# Editing a nanobody against a bacterial SnoaL-like polyketide cyclase

A methionine in a surface loop was the most distinctive residue of the site on this bacterial SnoaL-like polyketide cyclase, offering both a hydrophobic side chain and a backbone available for hydrogen bonding. Nearby lay a helix and a polar strand.

Target sequence: MKVSALELTQLFIEEAFNKGNLSALDKIIHPNYLYRSPGNEVKGIDELKAFISAFRHGFPDLSLKIDDQVFAEDKACTSFTLTGTHMEEFMGIPATNRQVNVHGIVMSRFQDNKILEDWEVLDELSLLQQLGVVPDLS

Starting nanobody sequence: EVQLVESGGGLVQPGGSLRLSCVGSGRLSSTYQLGWYRQAPGQEPEFLARINGLGLAIYADSVKGRFTISRDLAKSTVYLQMDYLKPEDTAVYYCNARKLGSEPDAWGQGTQVTVSS

Backbone model:
Amino acid sequence: MKVSALELTQLFIEEAFNKGNLSALDKIIHPNYLYRSPGNEVKGIDELKAFISAFRHGFPDLSLKIDDQVFAEDKACTSFTLTGTHMEEFMGIPATNRQVNVHGIVMSRFQDNKILEDWEVLDELSLLQQLGVVPDLS
Amino acid sequence: EVQLVESGGGLVQPGGSLRLSCVGSGRLSSTYQLGWYRQAPGQEPEFLARINGLGLAIYADSVKGRFTISRDLAKSTVYLQMDYLKPEDTAVYYCNARKLGSEPDAWGQGTQVTVSS
């Protein structure tokens, strides 16, 4: 790859999520980009920008920390921790002013020196429980 | 395959409001993500909004704060409430249904929205 998988994942996390520099995505995201998680499918850069923007709007202090990474030829698996304070509306959920700390894993596939696909599992149950919008299991 | 039919388009003055509706021929269950796009003549299609099965919504920056997506599961309908309309909002508006890991998205035929004095 002309730009390493490590560099692409670092730019994606640091520029888009941590700094909110969504224009950086134009250089690192493949035109045929596909994101999938158990509840969501996001196609293309415009939808991806809206998806990230929703998180950053709800959590202006959003921070993703890379905990570990594994690389293979055209793939990377990134373990991360998401933190933030729910200060604004998040995807229709009114501000709760609660802090969140949740873990996630994303598997990325690369093509043409860009991120082509992301398959993500975020601990969404824990996220919603920490926000107080679903009950704890006790 | 679900079939989608949009309605509610028309001519409106700048600053006005419209509510678009899109009805599915089959049950638009919570396994579908539903969305709205628009296309002006000579322009690429533009993503506007999407709502997932849990009711969580995302918006393009160009319409956030002015447009609101919602869905009615019982009526198999997705809505786009459009407020503070501008001449730049003039386009054909398309609804979209996307099922995770499924075939290509389903699209409606489109409904024209014209914002002009």

All structures and binding outcomes described here were predicted rather than measured. Residues are numbered sequentially along each chain, not by an antibody convention.

At the start, the binder's CDR2 met target Met91 and the helix at Ala50 and Phe51. CDR1 and CDR3 addressed the target strand from Asn40 to Lys43, while binder Tyr37, Arg50 and Arg98 converged on target Glu47. Each trial edited the best design so far, termed the parent sequence.

## p.Gln33Leu

The call for p.Gln33Leu was a large fall in predicted binding. In CDR1, Gln33 had rested against target Asn40 and Glu41 and hydrogen-bonded to the Glu41 backbone. Leucine kept the packing but could not form that bond, which probably explained the loss.

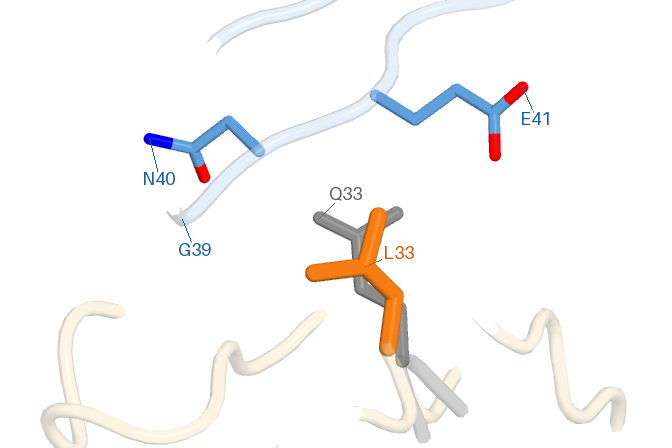
p.Gln33Leu beside target Gly39, Asn40 and Glu41, with the old side chain gray, the new one orange and target residues blue. Each close-up shows one of several predicted models, with close polar atoms joined by dashes; some don't hold up in repeat predictions, and the text doesn't count them.

## p.Gln33Tyr/p.Arg98Asn

One would expect the p.Gln33Tyr/p.Arg98Asn variant to bind far more weakly than the parent sequence. Both original residues had hydrogen-bonded to the backbone of target Glu41, and CDR3 Arg98 had also formed a salt bridge with target Glu47. The variant could not be placed reliably, and the edits' separate effects remained unknown.

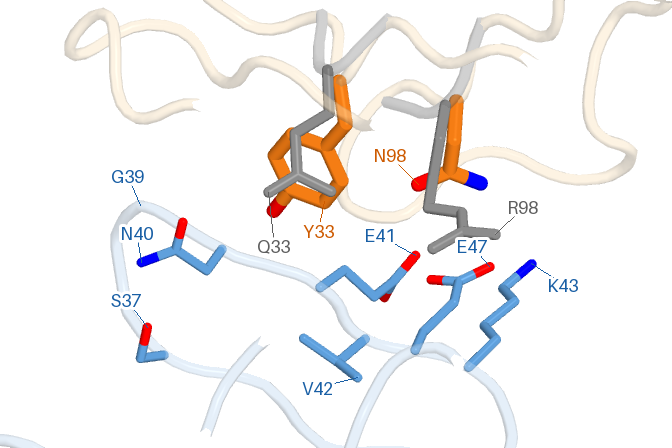
p.Gln33Tyr/p.Arg98Asn laid onto the parent pose, near target Asn40, Glu41, Lys43 and Glu47.

## p.Leu56Arg/p.Asp105Glu

The pair p.Leu56Arg/p.Asp105Glu appeared to impair predicted binding. CDR2 Leu56 had touched target Met91 and Ile93; arginine retained only Met91, and binder Ala57 lost its backbone hydrogen bond to that residue. In CDR3, Glu105 preserved the salt bridge to target Lys43. A charge beside the hydrophobic loop was the likelier cause, though neither edit was isolated.

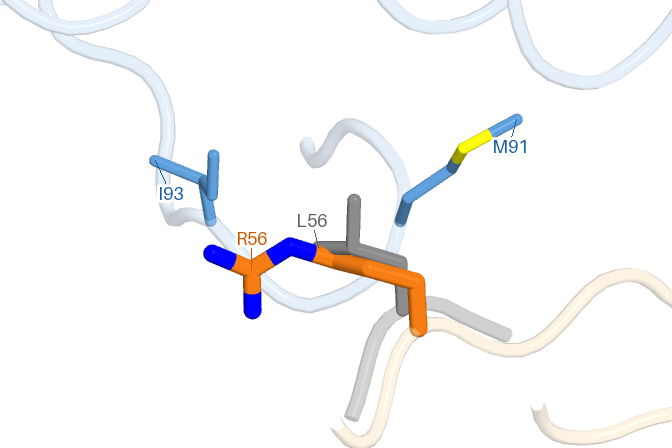
p.Leu56Arg beside target Met91 and Ile93.

## p.Leu56Phe/p.Tyr59Asn

For p.Leu56Phe/p.Tyr59Asn, predicted binding was essentially flat. Phe56 exchanged target Ile93 for Phe51, Ala54, Phe55 and Phe90 while keeping Met91. However, binder Ala57 and Ile58 lost their contacts with Met91, perhaps offsetting the broader packing. CDR2 position 59 only grazed target Ala50 with either side chain.

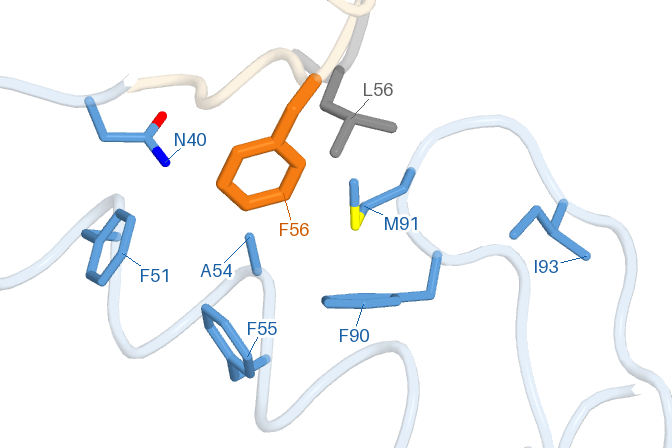
p.Leu56Phe among target Phe51, Ala54, Phe55, Phe90 and Met91.

## p.Ile58Leu

The p.Ile58Leu variant was expected to bind much more weakly. CDR2 Ile58 had bridged target Ala50 and Phe51 on the helix and Met91 on the loop. Leucine missed Met91, and framework Phe47 of the binder lost contact with Ala50. Since these side chains are isomers, shape seemed to matter more than hydrophobicity alone.

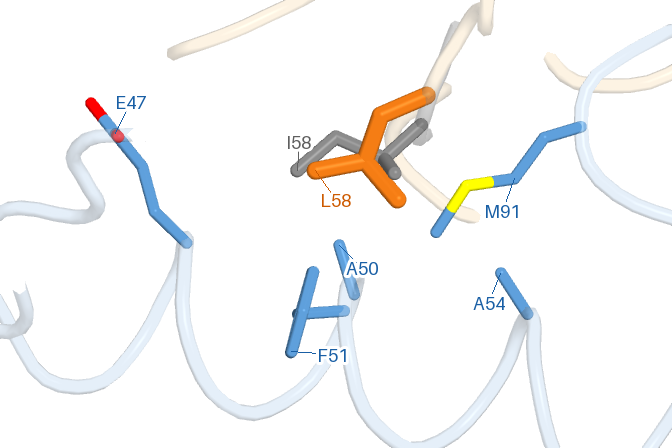
p.Ile58Leu beside target Ala50, Phe51 and Met91.

## p.Leu100Asp

The edit p.Leu100Asp appeared to leave predicted binding about the same. CDR3 Leu100 had lain along target Pro38 to Glu41, whereas aspartate merely brushed Glu41, and binder Gln33 gained contact with target Gly39. The leucine's packing therefore seemed dispensable.

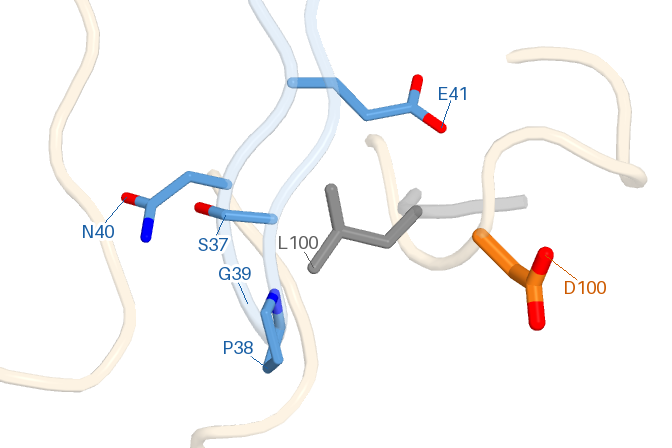
p.Leu100Asp near target Pro38 to Glu41.

## p.Arg50Met/p.Asn52Thr

With p.Arg50Met/p.Asn52Thr, predicted binding was sharply down. These CDR2 positions had supplied a salt bridge to target Glu47 and a hydrogen bond to target Asn40, respectively. No dependable pose emerged; disturbing both polar contacts together may have been too much.

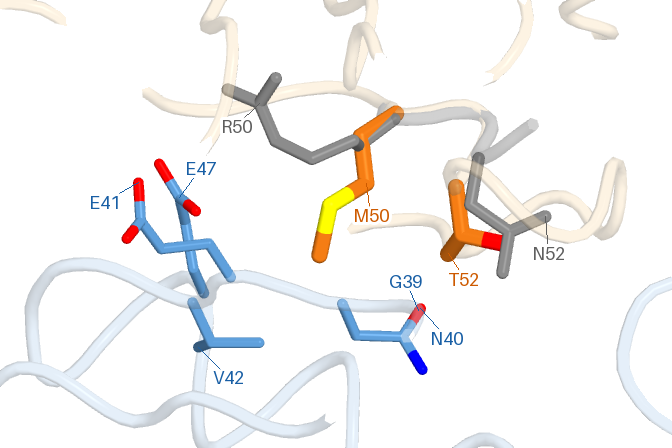
p.Arg50Met/p.Asn52Thr laid onto the parent pose, near target Asn40 and Glu47.

## p.Tyr59Ser/p.Leu100Tyr

One would expect p.Tyr59Ser/p.Leu100Tyr to bind more weakly than the parent sequence. Ser59, like the tyrosine, scarcely reached target Ala50. Tyr100 left target Gly39 to Glu41 and lay against Arg36, Ser37 and Pro38. The ring may have fitted poorly, but an effect of serine could not be excluded.

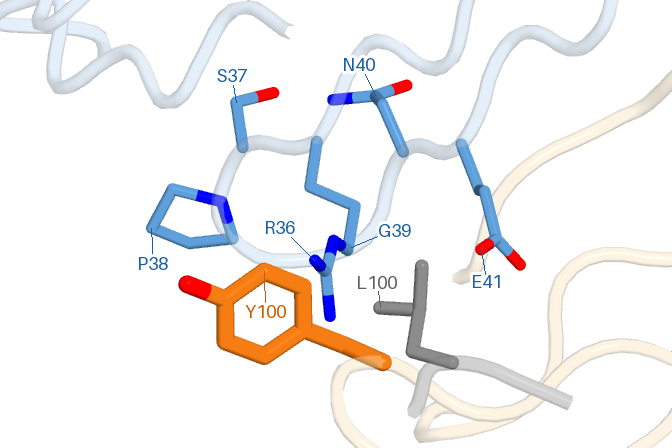
p.Leu100Tyr beside target Arg36 to Glu41.

## p.Tyr59Met

The edit p.Tyr59Met appeared to have little effect on predicted binding. Both side chains made only glancing contact with target Ala50, consistent with a peripheral position. The starting design remained the parent sequence.

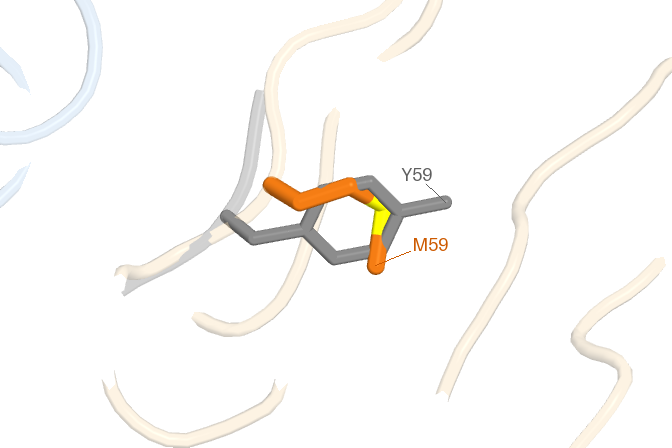
p.Tyr59Met, with no target residue close enough to be drawn.

## p.Arg50Tyr/p.Ala57Thr

The call for p.Arg50Tyr/p.Ala57Thr was a rise in predicted binding. Position 50 traded its salt bridge with target Glu47 for a hydrogen bond to target Asn40, while Thr57 kept the backbone bond to target Met91. Binder Tyr37 now packed against Glu47, and binder Gln33 no longer against Asn40. With binder Arg98 still pairing with Glu47, Arg50 may have been redundant, although credit could not be divided between the edits. Both were carried forward.

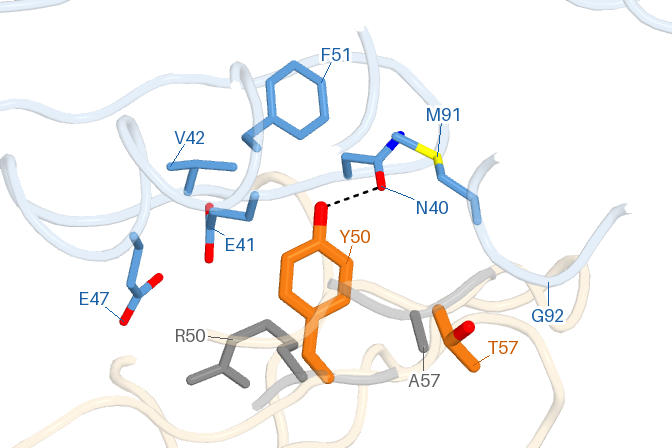
p.Arg50Tyr/p.Ala57Thr near target Asn40, Glu47 and Met91.

## p.Ile58Met

The p.Ile58Met variant was expected to bind far more weakly than the new parent sequence. Isoleucine's contacts with target Ala50, Phe51 and Met91 gave way to an uncertain pose. A long, flexible chain presumably braced helix and loop less well than one branched at the β-carbon.

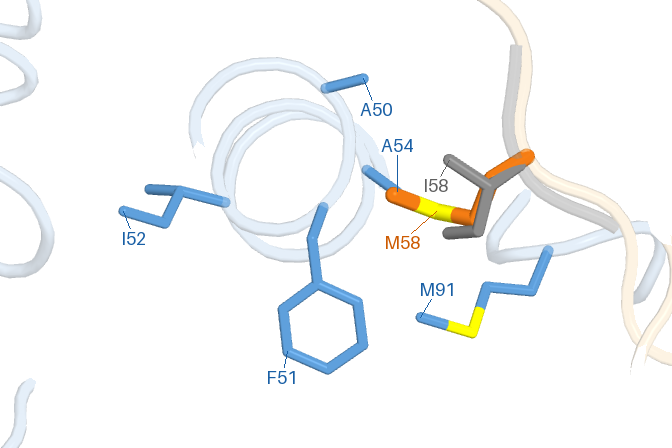
p.Ile58Met laid onto the parent pose, near target Ala50, Phe51 and Met91.

## p.Tyr50Asn/p.Asp105Lys

Together, p.Tyr50Asn/p.Asp105Lys appeared to impair predicted binding severely, leaving no credible pose. Asparagine was probably too short to reproduce the tyrosine's hydrogen bond to target Asn40. Lys105 removed an acid near target Glu41, but also replaced the salt bridge to target Lys43 with potential repulsion. Either edit could have been responsible.

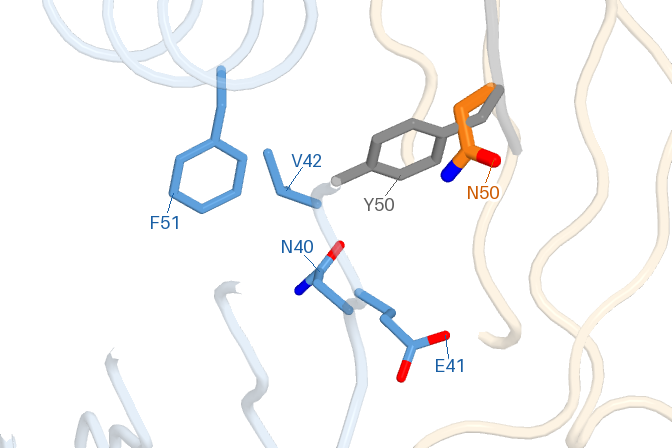
p.Tyr50Asn laid onto the parent pose, near target Asn40, Glu41 and Val42.

## p.Tyr50Arg/p.Ile58Met

For p.Tyr50Arg/p.Ile58Met, predicted binding was down. Arg50 regained the salt bridge to target Glu47 at the expense of the Asn40 bond, while Met58 touched target Phe51 but neither Ala50 nor Met91. The decline was milder than with p.Ile58Met alone, suggesting that arginine helped hold the pose in this setting.

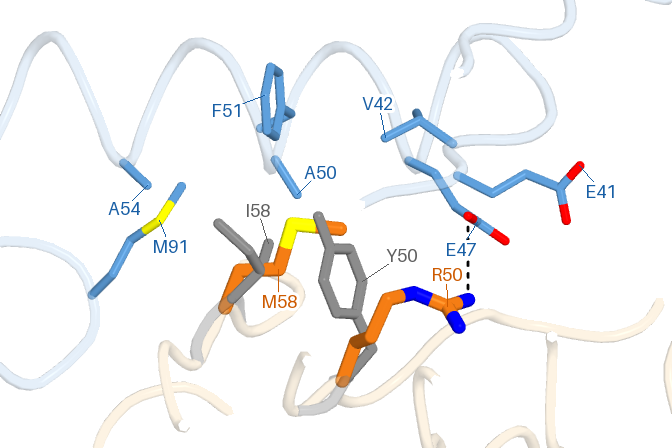
p.Tyr50Arg/p.Ile58Met near target Glu47, Ala50, Phe51 and Met91.

## p.Thr31Asp/p.Leu56Met

One would expect p.Thr31Asp/p.Leu56Met to bind more tightly than the parent sequence. CDR1 position 31 made no stable target contact before or after. Met56 kept target Met91 and exchanged Ile93 for Phe90, while binder Tyr37 stopped packing against target Glu47. Flexible, nonpolar methionine plausibly suited the loop, though an indirect contribution from Asp31 remained possible. Both edits were retained.

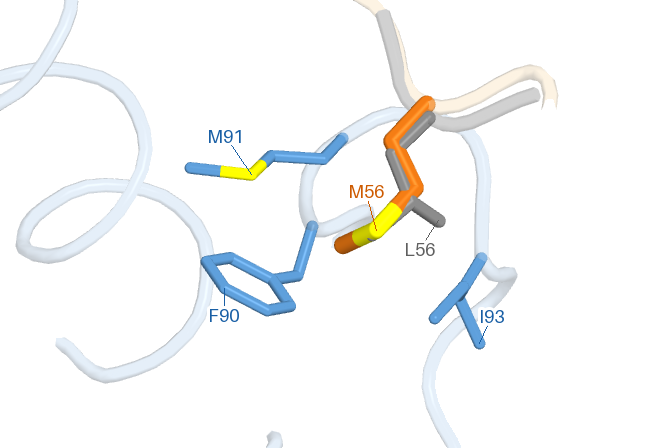
p.Leu56Met beside target Phe90, Met91 and Ile93.

## p.Ile58Val

The edit p.Ile58Val appeared to improve predicted binding. Valine preserved the contacts with target Ala50, Phe51 and Met91, and binder Tyr37 again packed against target Glu47. Keeping the β-branch with less bulk may have let the surfaces settle together more comfortably. This variant became the parent sequence.

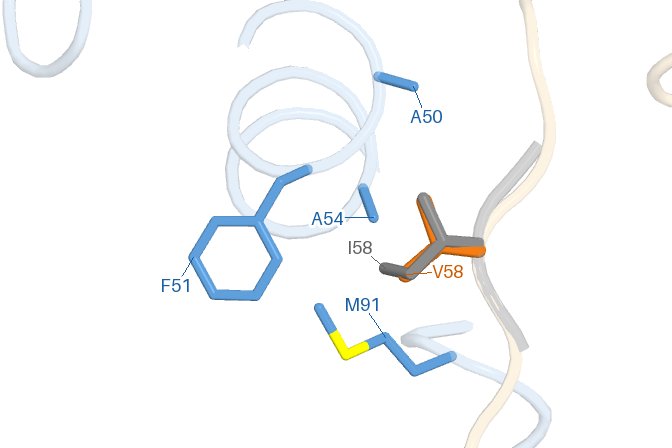
p.Ile58Val beside target Ala50, Phe51 and Met91.

## p.Leu54Arg/p.Leu100Glu

The call for p.Leu54Arg/p.Leu100Glu was little change in predicted binding. CDR2 position 54, previously without lasting contact, gained a hydrogen bond to the backbone of target Pro38 and a salt bridge with target Glu124. Glu100 abandoned the leucine's packing along target Gly39 to Glu41, while binder Glu103 paired with target Arg36. The new polar contacts may have barely repaid the cost of shedding water, and neither edit was kept.

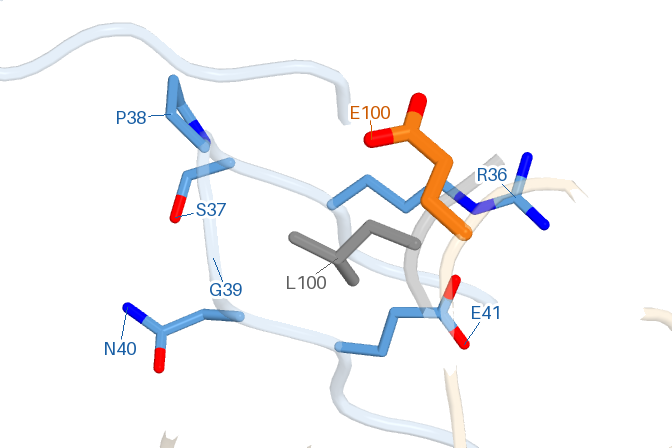
p.Leu100Glu near target Arg36 to Glu41.

## The resulting design and the target's preferences

The best design carried p.Thr31Asp/p.Arg50Tyr/p.Leu56Met/p.Ala57Thr/p.Ile58Val. It had a confidently modelled interface and was predicted to bind far better than the starting nanobody.

Final sequence: EVQLVESGGGLVQPGGSLRLSCVGSGRLSSDYQLGWYRQAPGQEPEFLAYINGLGMTVYADSVKGRFTISRDLAKSTVYLQMDYLKPEDTAVYYCNARKLGSEPDAWGQGTQVTVSS

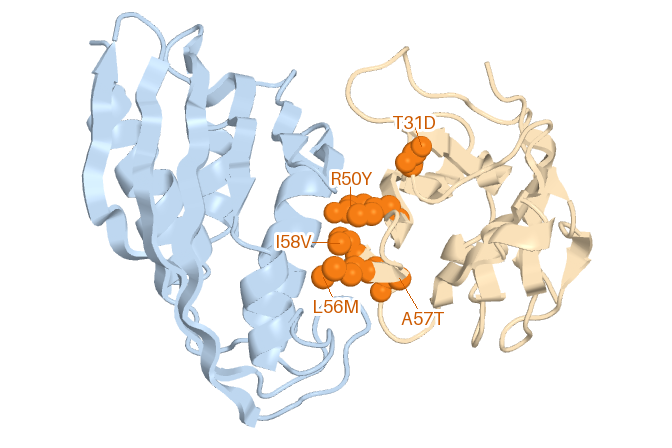
The final complex, with the target pale blue, the binder pale orange and side chains differing from the start shown as orange spheres.

At the target's hydrophobic patch of Ala50, Phe51, Phe90 and Met91, the predictions favored a compact β-branched residue at binder position 58, with valine best. Beside it, they favored a nonpolar residue such as Met56, and position 57 bonding to the Met91 backbone.

Along the target's strand and at Glu47, the favored design relied on polar partners. Binder Gln33 and Arg98 bonded to the Glu41 backbone, Tyr50 and Asn52 to Asn40, Tyr37 and Arg98 to Glu47, and Asp105 to Lys43. Binder Lys64 also met target His57 and Glu89, but was never varied. Binder positions 59 and 100 tolerated some substitutions without predicted gain.

The predictions argued most directly against leucine or methionine at binder position 58 and against losing the Gln33 hydrogen bond. Arginine at 56, tyrosine at 100, lysine at 105, methionine or asparagine at 50, and replacement of Asn52 or Arg98 were also disfavored, although only within paired edits.